A helical minibinder against a Heliorestis NUDIX hydrolase

A phenylalanine on one helix of a Heliorestis NUDIX hydrolase marked the edge of a site that ran across neighbouring strands to a loop near the end of the chain. The binder, 63 residues long, laid two helices over this surface. All structures and outcomes here were computed, and none was confirmed by experiment.

The target sequence, possibly one domain of the enzyme: MFRHRMRAAAILVNAQKQVLLIHHRHPRRQYHWLSPPGGGVEKGETIFEAAEREMLEECNLHCKAQKLLYVVEWLDEVRKIHHLELYIQVQYLAGTLQKGRDPEVDEKDQMIFDCFFMTEKEIRAAILPVYPTILRNQFWQDYERNFQNHQVYLGREVEEL

The starting binder: MSIRKEIANALADALYKFRNNKEAYNILFKYFYLFMGSIDMSDEELREFLEKLKELRKELESQ

Backbone model:
């Protein structure tokens, strides 16, 4: 029987058409990737509240959640985990971008290596894997259409290794 | 537009609309989970799901 894990992630695009991404690093495996800020949905909070909280925790930014943009799932058949990734549009309100830190983890074991804004061109040219993979393609068309009638459910995503 | 696309958009819109009403949000989120588990549903079954979702939203809006 599969257990469910749910992650709410925030999509923030600034006035220069750059999306905020976290450079994640596995501390003991030399595995790096880029993805929007996010984390687990806590008991009693909505996915929108989780996205707002994670932006403050990971990036020091106060944001207001707007709408659910994308749903991505993947199955870890070895561990029997059904992962659900929920991408929430957010609007910047206040704060200065500053990389977050997990206070319970030593500096060498921190998974957040860096955070920064990236353009479409930079994302398409990135050597590191970028998740969700729609950020390299259809995302920018959806953004230009103000997410009108876009594909919300993207199905099962395969990790690029 | 495919029926799955229509359902997903309707669910996303409803979740946002009711984000400040915990009871309504939780009911809609259960529908969202049912949709995620519906990978083998036929088009007819999906249309029925969409109609049930519309009826549910109407009920929640009237409260």
């Amino acid at each position: 029987m599969f257990r469910h894990r749910m992650r709410a992630a925030a999509i923030l695009v600034n006035a220069q058409k750059q999306v905020l991404l976290i450079h994640h690093r596995h501390p003991r495996r030399q595995y790096h990737w880029l993805s929007p800020p996010g984390g687990g949905v806590e008991k009693g909070e909505t996915i929108f509240e989780a996205a707002e909280r994670e932006m403050l925790e990971e990036c020091n930014l106060h944001c207001k959640a707007q709408k659910l943009l994308y749903v991505v799932e993947w199955l870890d058949e070895v561990r029997k985990i059904h992962h659900l990734e929920l991408y929430i549009q957010v609007q910047y309100l206040a704060g200065t971008l500053q990389k977050g830190r997990d206070p319970e983890v030593d500096e060498k074991d921190q998974m957040i290596f860096d955070c920064f804004f990236m353009t479409e061109k930079e994302i398409r040219a990135a050597i590191l894997p970028v998740y969700p993979t729609i950020l390299r393609n259809q995302f920018w068309q959806d953004y230009e259409r103000n997410f009108q009638n876009h594909q919300v459910y993207l199905g099962r995503e395969v990790e690029e290794l | 537009m495919s029926i799955r696309k229509e359902i997903a958009n309707a669910l996303a819109d409803a979740l946002y609309k009711f984000r400040n009403n915990k009871e309504a949000y939780n009911i809609l989120f259960k529908y969202f989970y049912l949709f995620m588990g519906s990978i083998d549903m036929s088009d007819e079954e999906l249309r029925e799901f969409l109609e049930k979702l519309k009826e549910l939203r109407k009920e929640l809006e009237s409260q």

The first step, Y16→K/Y33→H, appeared in the model to leave the binder far worse at binding than the starting design. Y16, on the binder's first helix, had rested against target F48, Q66 and K67, while Y33, on the second, only grazed target H4. The variant could not be placed reliably. Lysine may have been a poor substitute for a ring beside F48 and the positive K67.

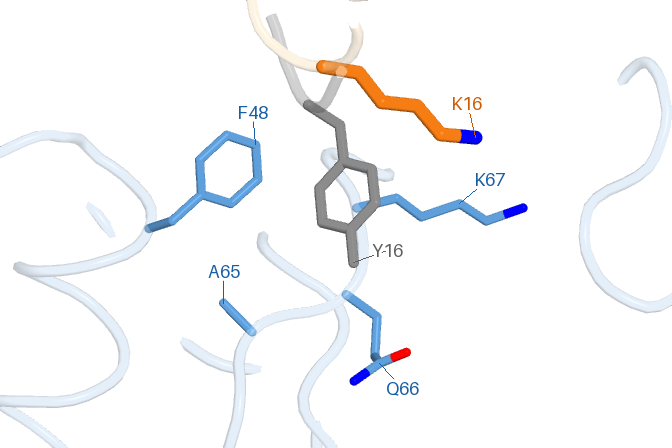
Y16→K near target F48, Q66 and K67, with the old side chain gray, the new one orange and target residues blue. Each close-up shows one of several predicted models, with close polar atoms joined by dashes; the text counts only contacts that most of the models share.

Under A8→D/R19→A, the predicted interface became much weaker, and its geometry uncertain. Binder A8 had sat against target V152, and R19, in the loop between the binder's helices, against F48. A charge beside valine or the loss of arginine's long side chain could have been responsible.

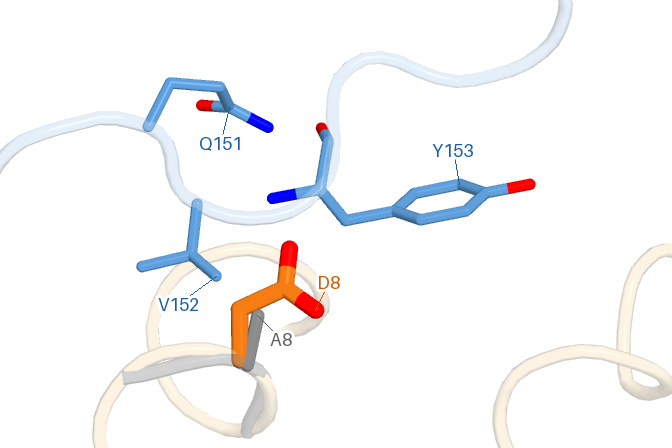
A8→D laid onto the earlier design's pose, near target Q151, V152 and Y153.

With Y33→F/F35→H present, the binder's modelled hold loosened sharply, leaving no dependable arrangement. Y33 lost just a hydroxyl, whereas F35, on the second helix, had met target Y153. Its smaller, more polar replacement was the likelier cause, though neither mutation was tested alone.

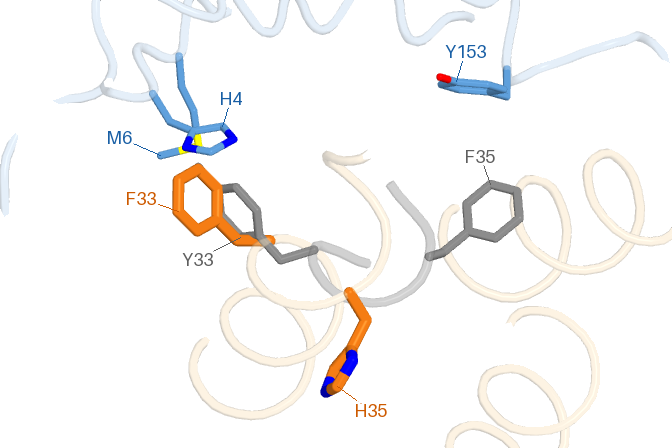
Y33→F/F35→H with target H4, M6 and Y153.

N9→H/F32→Q was predicted to impair binding severely. Binder N9 had hydrogen-bonded to the backbone of target H150, and F32 had covered L68, V71 and L86 on the target's strands. No trustworthy complex emerged, but a polar amide seemed ill suited to that hydrocarbon patch.

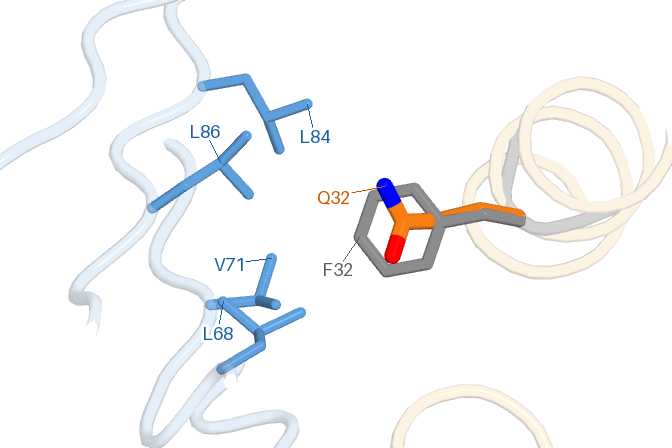
F32→Q overlaid on the earlier design's pose, facing target L68, V71 and L86.

The variant M1→E/Y25→R had far lower predicted affinity and no settled position. Binder M1 had merely brushed target N149. Y25, on the second helix, had lain against target T46 and F48 and hydrogen-bonded to the backbone of I47, a combination that flexible, charged arginine might not reproduce.

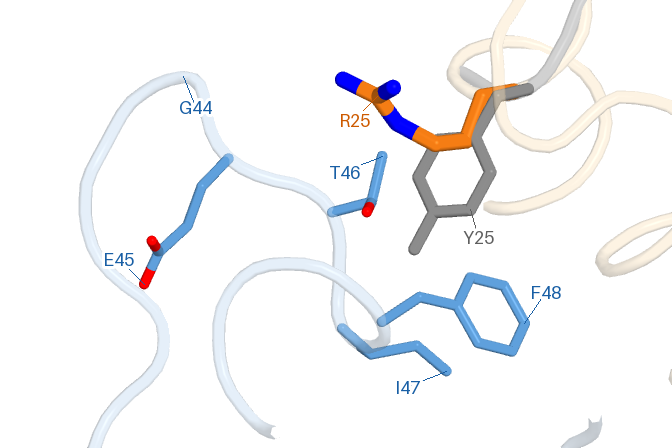
Y25→R laid onto the earlier design's pose, beside target T46, I47 and F48.

In the model, A8→K/L15→E also left a far poorer binder, which could not be positioned with confidence. On its first helix, A8 had touched target V152 and L15 had touched F48. Both mutations brought charge to nonpolar contacts, where shedding water would presumably be costly.

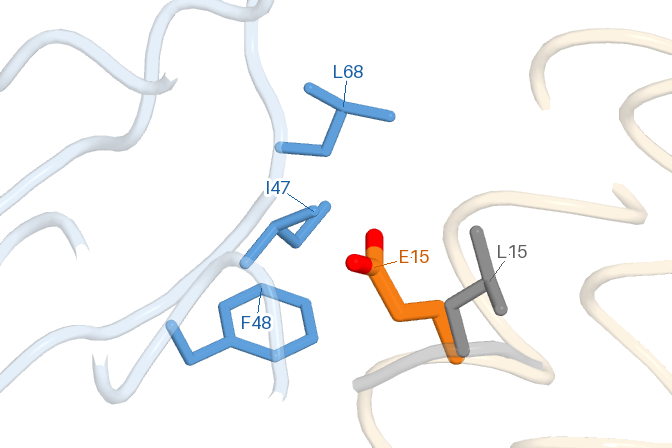
L15→E superimposed on the earlier design's pose, near target I47, F48 and L68.

Under F32→N/M36→I, the computed interface weakened greatly and lost any reliable form. Asparagine was short and polar for the target patch of L68, V71 and L86. One turn along the binder's helix, M36 had reached target V71, E73, L84 and Y153, a span perhaps beyond branched isoleucine.

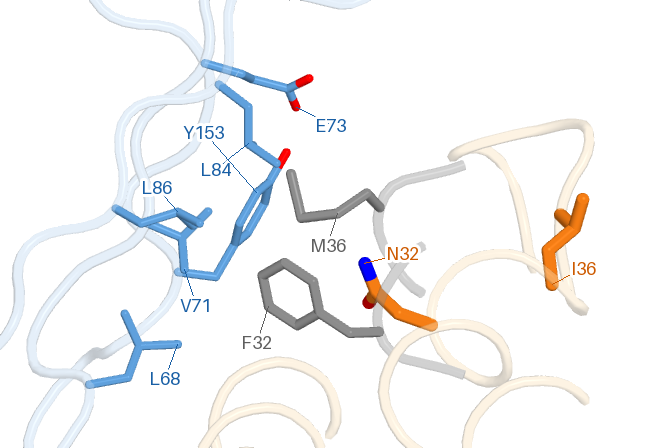
F32→N/M36→I laid onto the earlier design's pose, with target L68, V71, L84, L86 and Y153.

With Y25→V/M36→I, the predicted hold was again far looser and the placement doubtful. Valine had no hydroxyl to offer the backbone of target I47 and less surface for T46 and F48. Since M36→I recurred here, it could also have contributed to both losses. The starting sequence remained the best design so far.

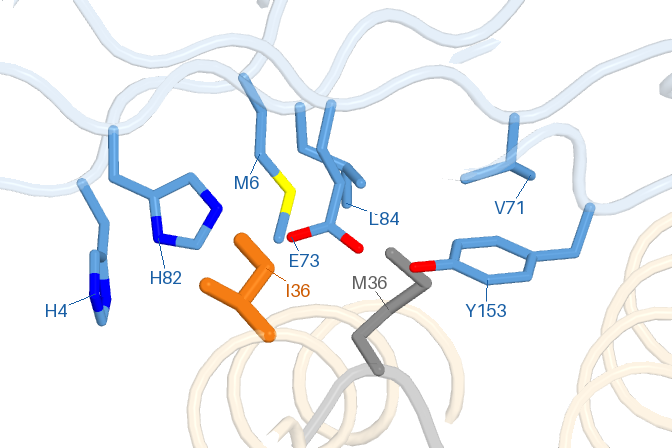
M36→I among target V71, E73, L84 and Y153.

K5→Q/F29→M was predicted to improve binding. On the binder's first helix, K5 had touched target N149, H150 and Q151 and hydrogen-bonded to the backbone of N149. Q5 lay further along this loop, against Q151 and Y153, bonding to the backbone of Y153. Glutamine can both donate and accept hydrogen bonds, which may have suited the exposed backbone. On the second helix, M29 kept the contact F29 had made with target M6 but gave up I47.

Elsewhere, binder R4 gained target Y153, N9 gained V152, and F32 exchanged L68 for M6. The benefit could not be divided between the mutations, and both were carried forward in the best design so far.

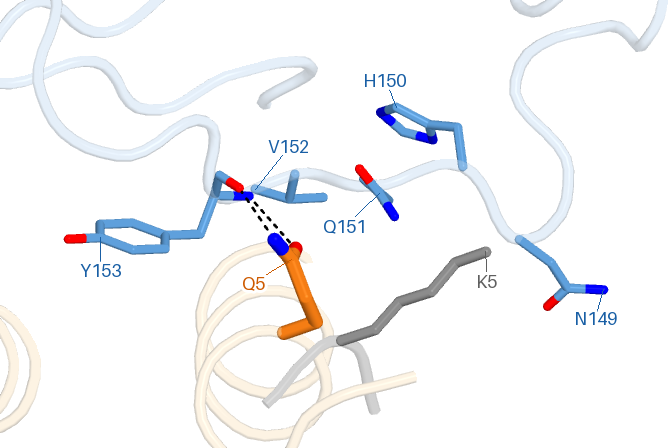
K5→Q beside the target loop from N149 to Y153.

The variant Y16→W/G37→K had lower predicted affinity than this new design. Binder W16 kept the tyrosine's contacts, including a hydrogen bond to the backbone of target Q66, and added A65. K37, on the second helix, reached target H4, where glycine had made no lasting contact. Binder Y25 lost F48, however, so the larger ring may have disturbed its neighbours.

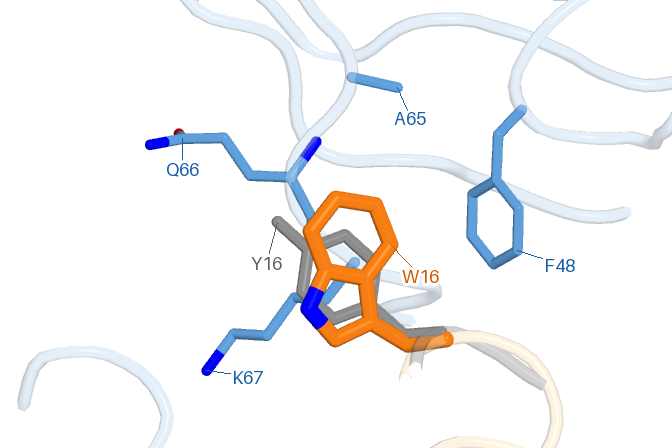
Y16→W with target F48, A65, Q66 and K67.

In the model, Y16→W/M29→F appeared to leave the binder worse at binding. Restoring binder F29 recovered target I47. W16 again added A65, but this time lacked the hydrogen bond to Q66. That loss might have mattered, although the reversal at position 29 could equally have done so.

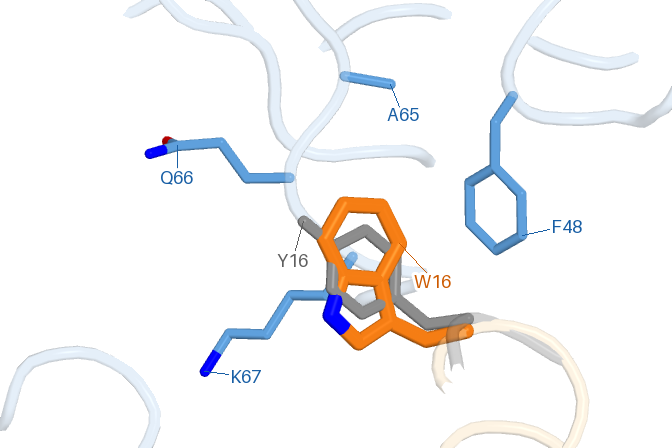
Y16→W against target F48 and the stretch from A65 to K67.

Under L15→Q/Y33→H, the predicted interface became far weaker, with no convincing placement. In the best design so far, binder L15 touched target F48, and Y33 now rested against H4, M6 and L84. Both replacements probably offered too little nonpolar surface.

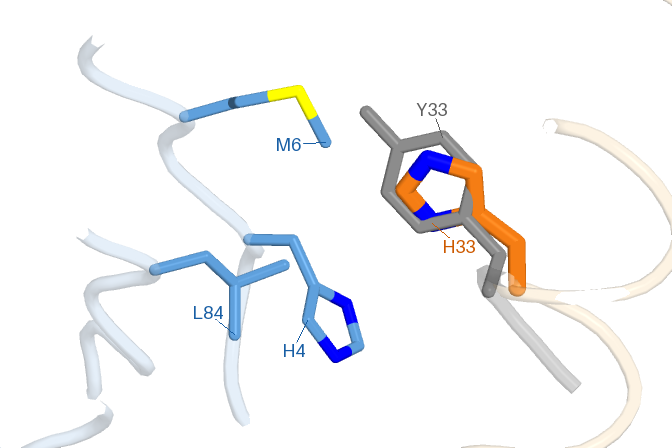
Y33→H overlaid on the earlier design's pose, near target H4, M6 and L84.

With Y16→W/M36→S present, the modelled hold loosened. Binder M36 had contacted target V71, E73 and L84, of which little serine retained only L84, plausibly leaving the strands less well covered. W16 gained A65 but missed the hydrogen bond to Q66, and binder Y25 lost F48.

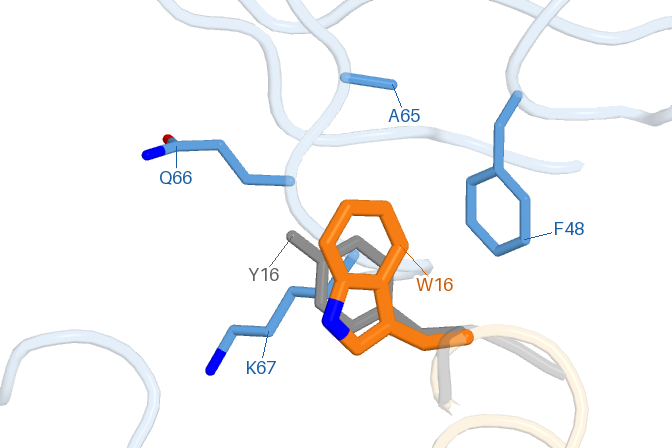
Y16→W beside target F48, A65, Q66 and K67.

N9→H/L15→F was predicted to improve binding. Binder N9, by then, touched target V152 and hydrogen-bonded to its backbone. H9 spread across N149, H150 and V152, bonding to the backbone of H150 instead. F15 kept the leucine's contact with target F48 and extended to L68. A polar ring on the loop and a nonpolar ring between helix and strand may each have fitted more fully, despite binder A12 losing V152, Y16 losing K67 and Y25 losing F48.

Both mutations joined the best design so far, without either being shown to help alone. The earlier loss with N9→H now looked more likely to have come from its partner, F32→Q.

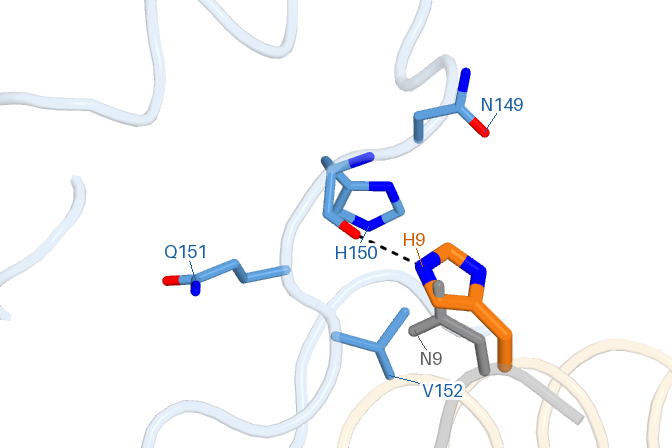
N9→H along target N149, H150, Q151 and V152.

The variant H9→Q/Y16→W had far lower predicted affinity. Binder Q9 only skimmed target H150 and V152, without the histidine's hydrogen bond. Q5 picked up a bond to the H150 backbone but lost its contact against Y153, suggesting a poorer fit along the loop. W16 once more added A65, and once more belonged to a less favored design.

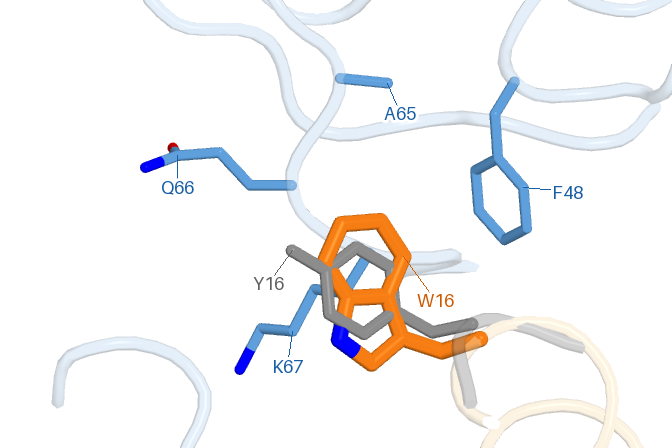
Y16→W facing target F48, A65 and Q66.

In the model, F15→M/F35→R left the binder far worse at binding. M15 stayed on target F48 but traded L68 for I47, and R35 found no stable partner where F35 had met Y153. Binder H9 also lost its contact against H150, and F32 lost V71 and L86. Removing a ring from each helix may have unsettled the wider interface.

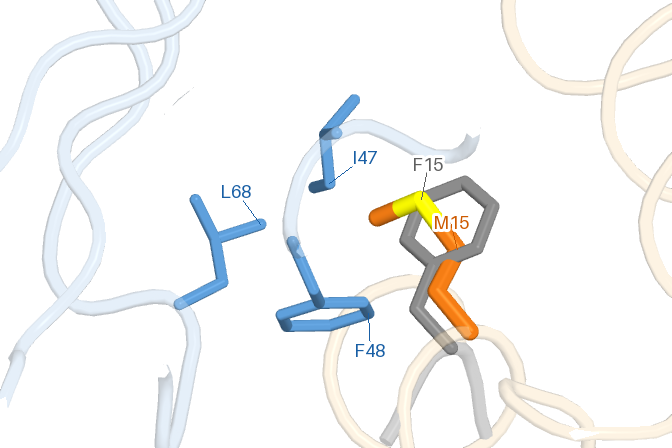
F15→M with target I47, F48 and L68.

Under Q5→N/M36→Y, the predicted interface became weaker. Binder Y36 touched the same target residues as M36, namely V71, L84 and Y153. The shorter N5 hydrogen-bonded to Q151 and the backbones of H150 and V152, but no longer reached Y153. Binder R4, A8 and F35 lost Y153 too. Either the shorter amide or the bulkier ring could have upset the fit around that tyrosine.

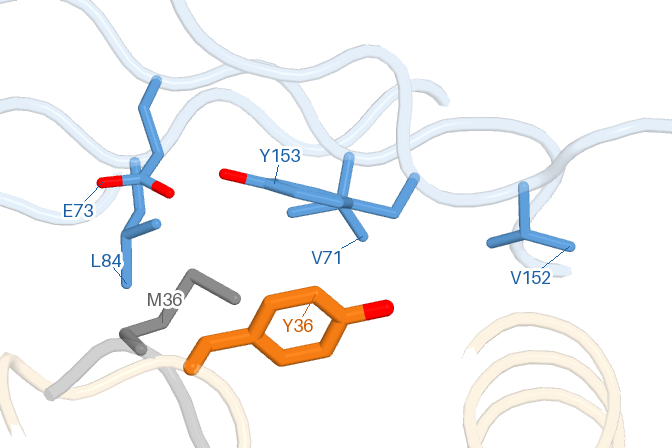
M36→Y near target V71, L84 and Y153.

The best design overall carried K5→Q/N9→H/L15→F/F29→M. It was predicted to bind far better than the start, and its interface was modelled with confidence.

Its sequence: MSIRQEIAHALADAFYKFRNNKEAYNILMKYFYLFMGSIDMSDEELREFLEKLKELRKELESQ

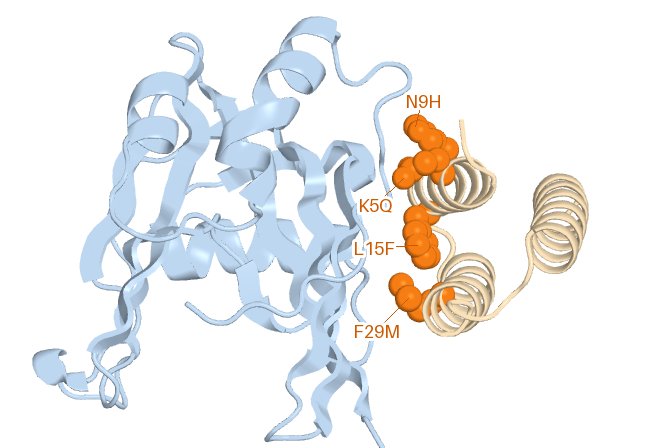
The final complex, with the target pale blue, the binder pale orange and side chains that differ from the start as orange spheres.

The predictions favored polar side chains able to reach the backbone of the target's loop from N149 to Y153, with glutamine at binder position 5 and histidine at 9. They also favored keeping target Y153 surrounded, by R4, Q5, a small A8, an aromatic F35 and M36. Over the strands, they preferred large, mostly nonpolar residues: M29, F32, Y33 and M36 together covered target M6, V71, L84 and L86, while A12 and F15 met L68. Around target F48, the favored binder residues were F15, Y16 and R19. Nearby, Y25 bonded to the I47 backbone, and K22, never varied, formed a salt bridge with target E49.

Because mutations always came in pairs, the cautions remained inferences. The predictions disfavored designs with charge at position 8, polar or charged replacements at 15, 32, 33 or 35, or a substitute for Y16, Y25 or M36. Tryptophan at 16 touched more of the target yet never appeared in an improved design, so an added contact was not enough to signal stronger predicted binding.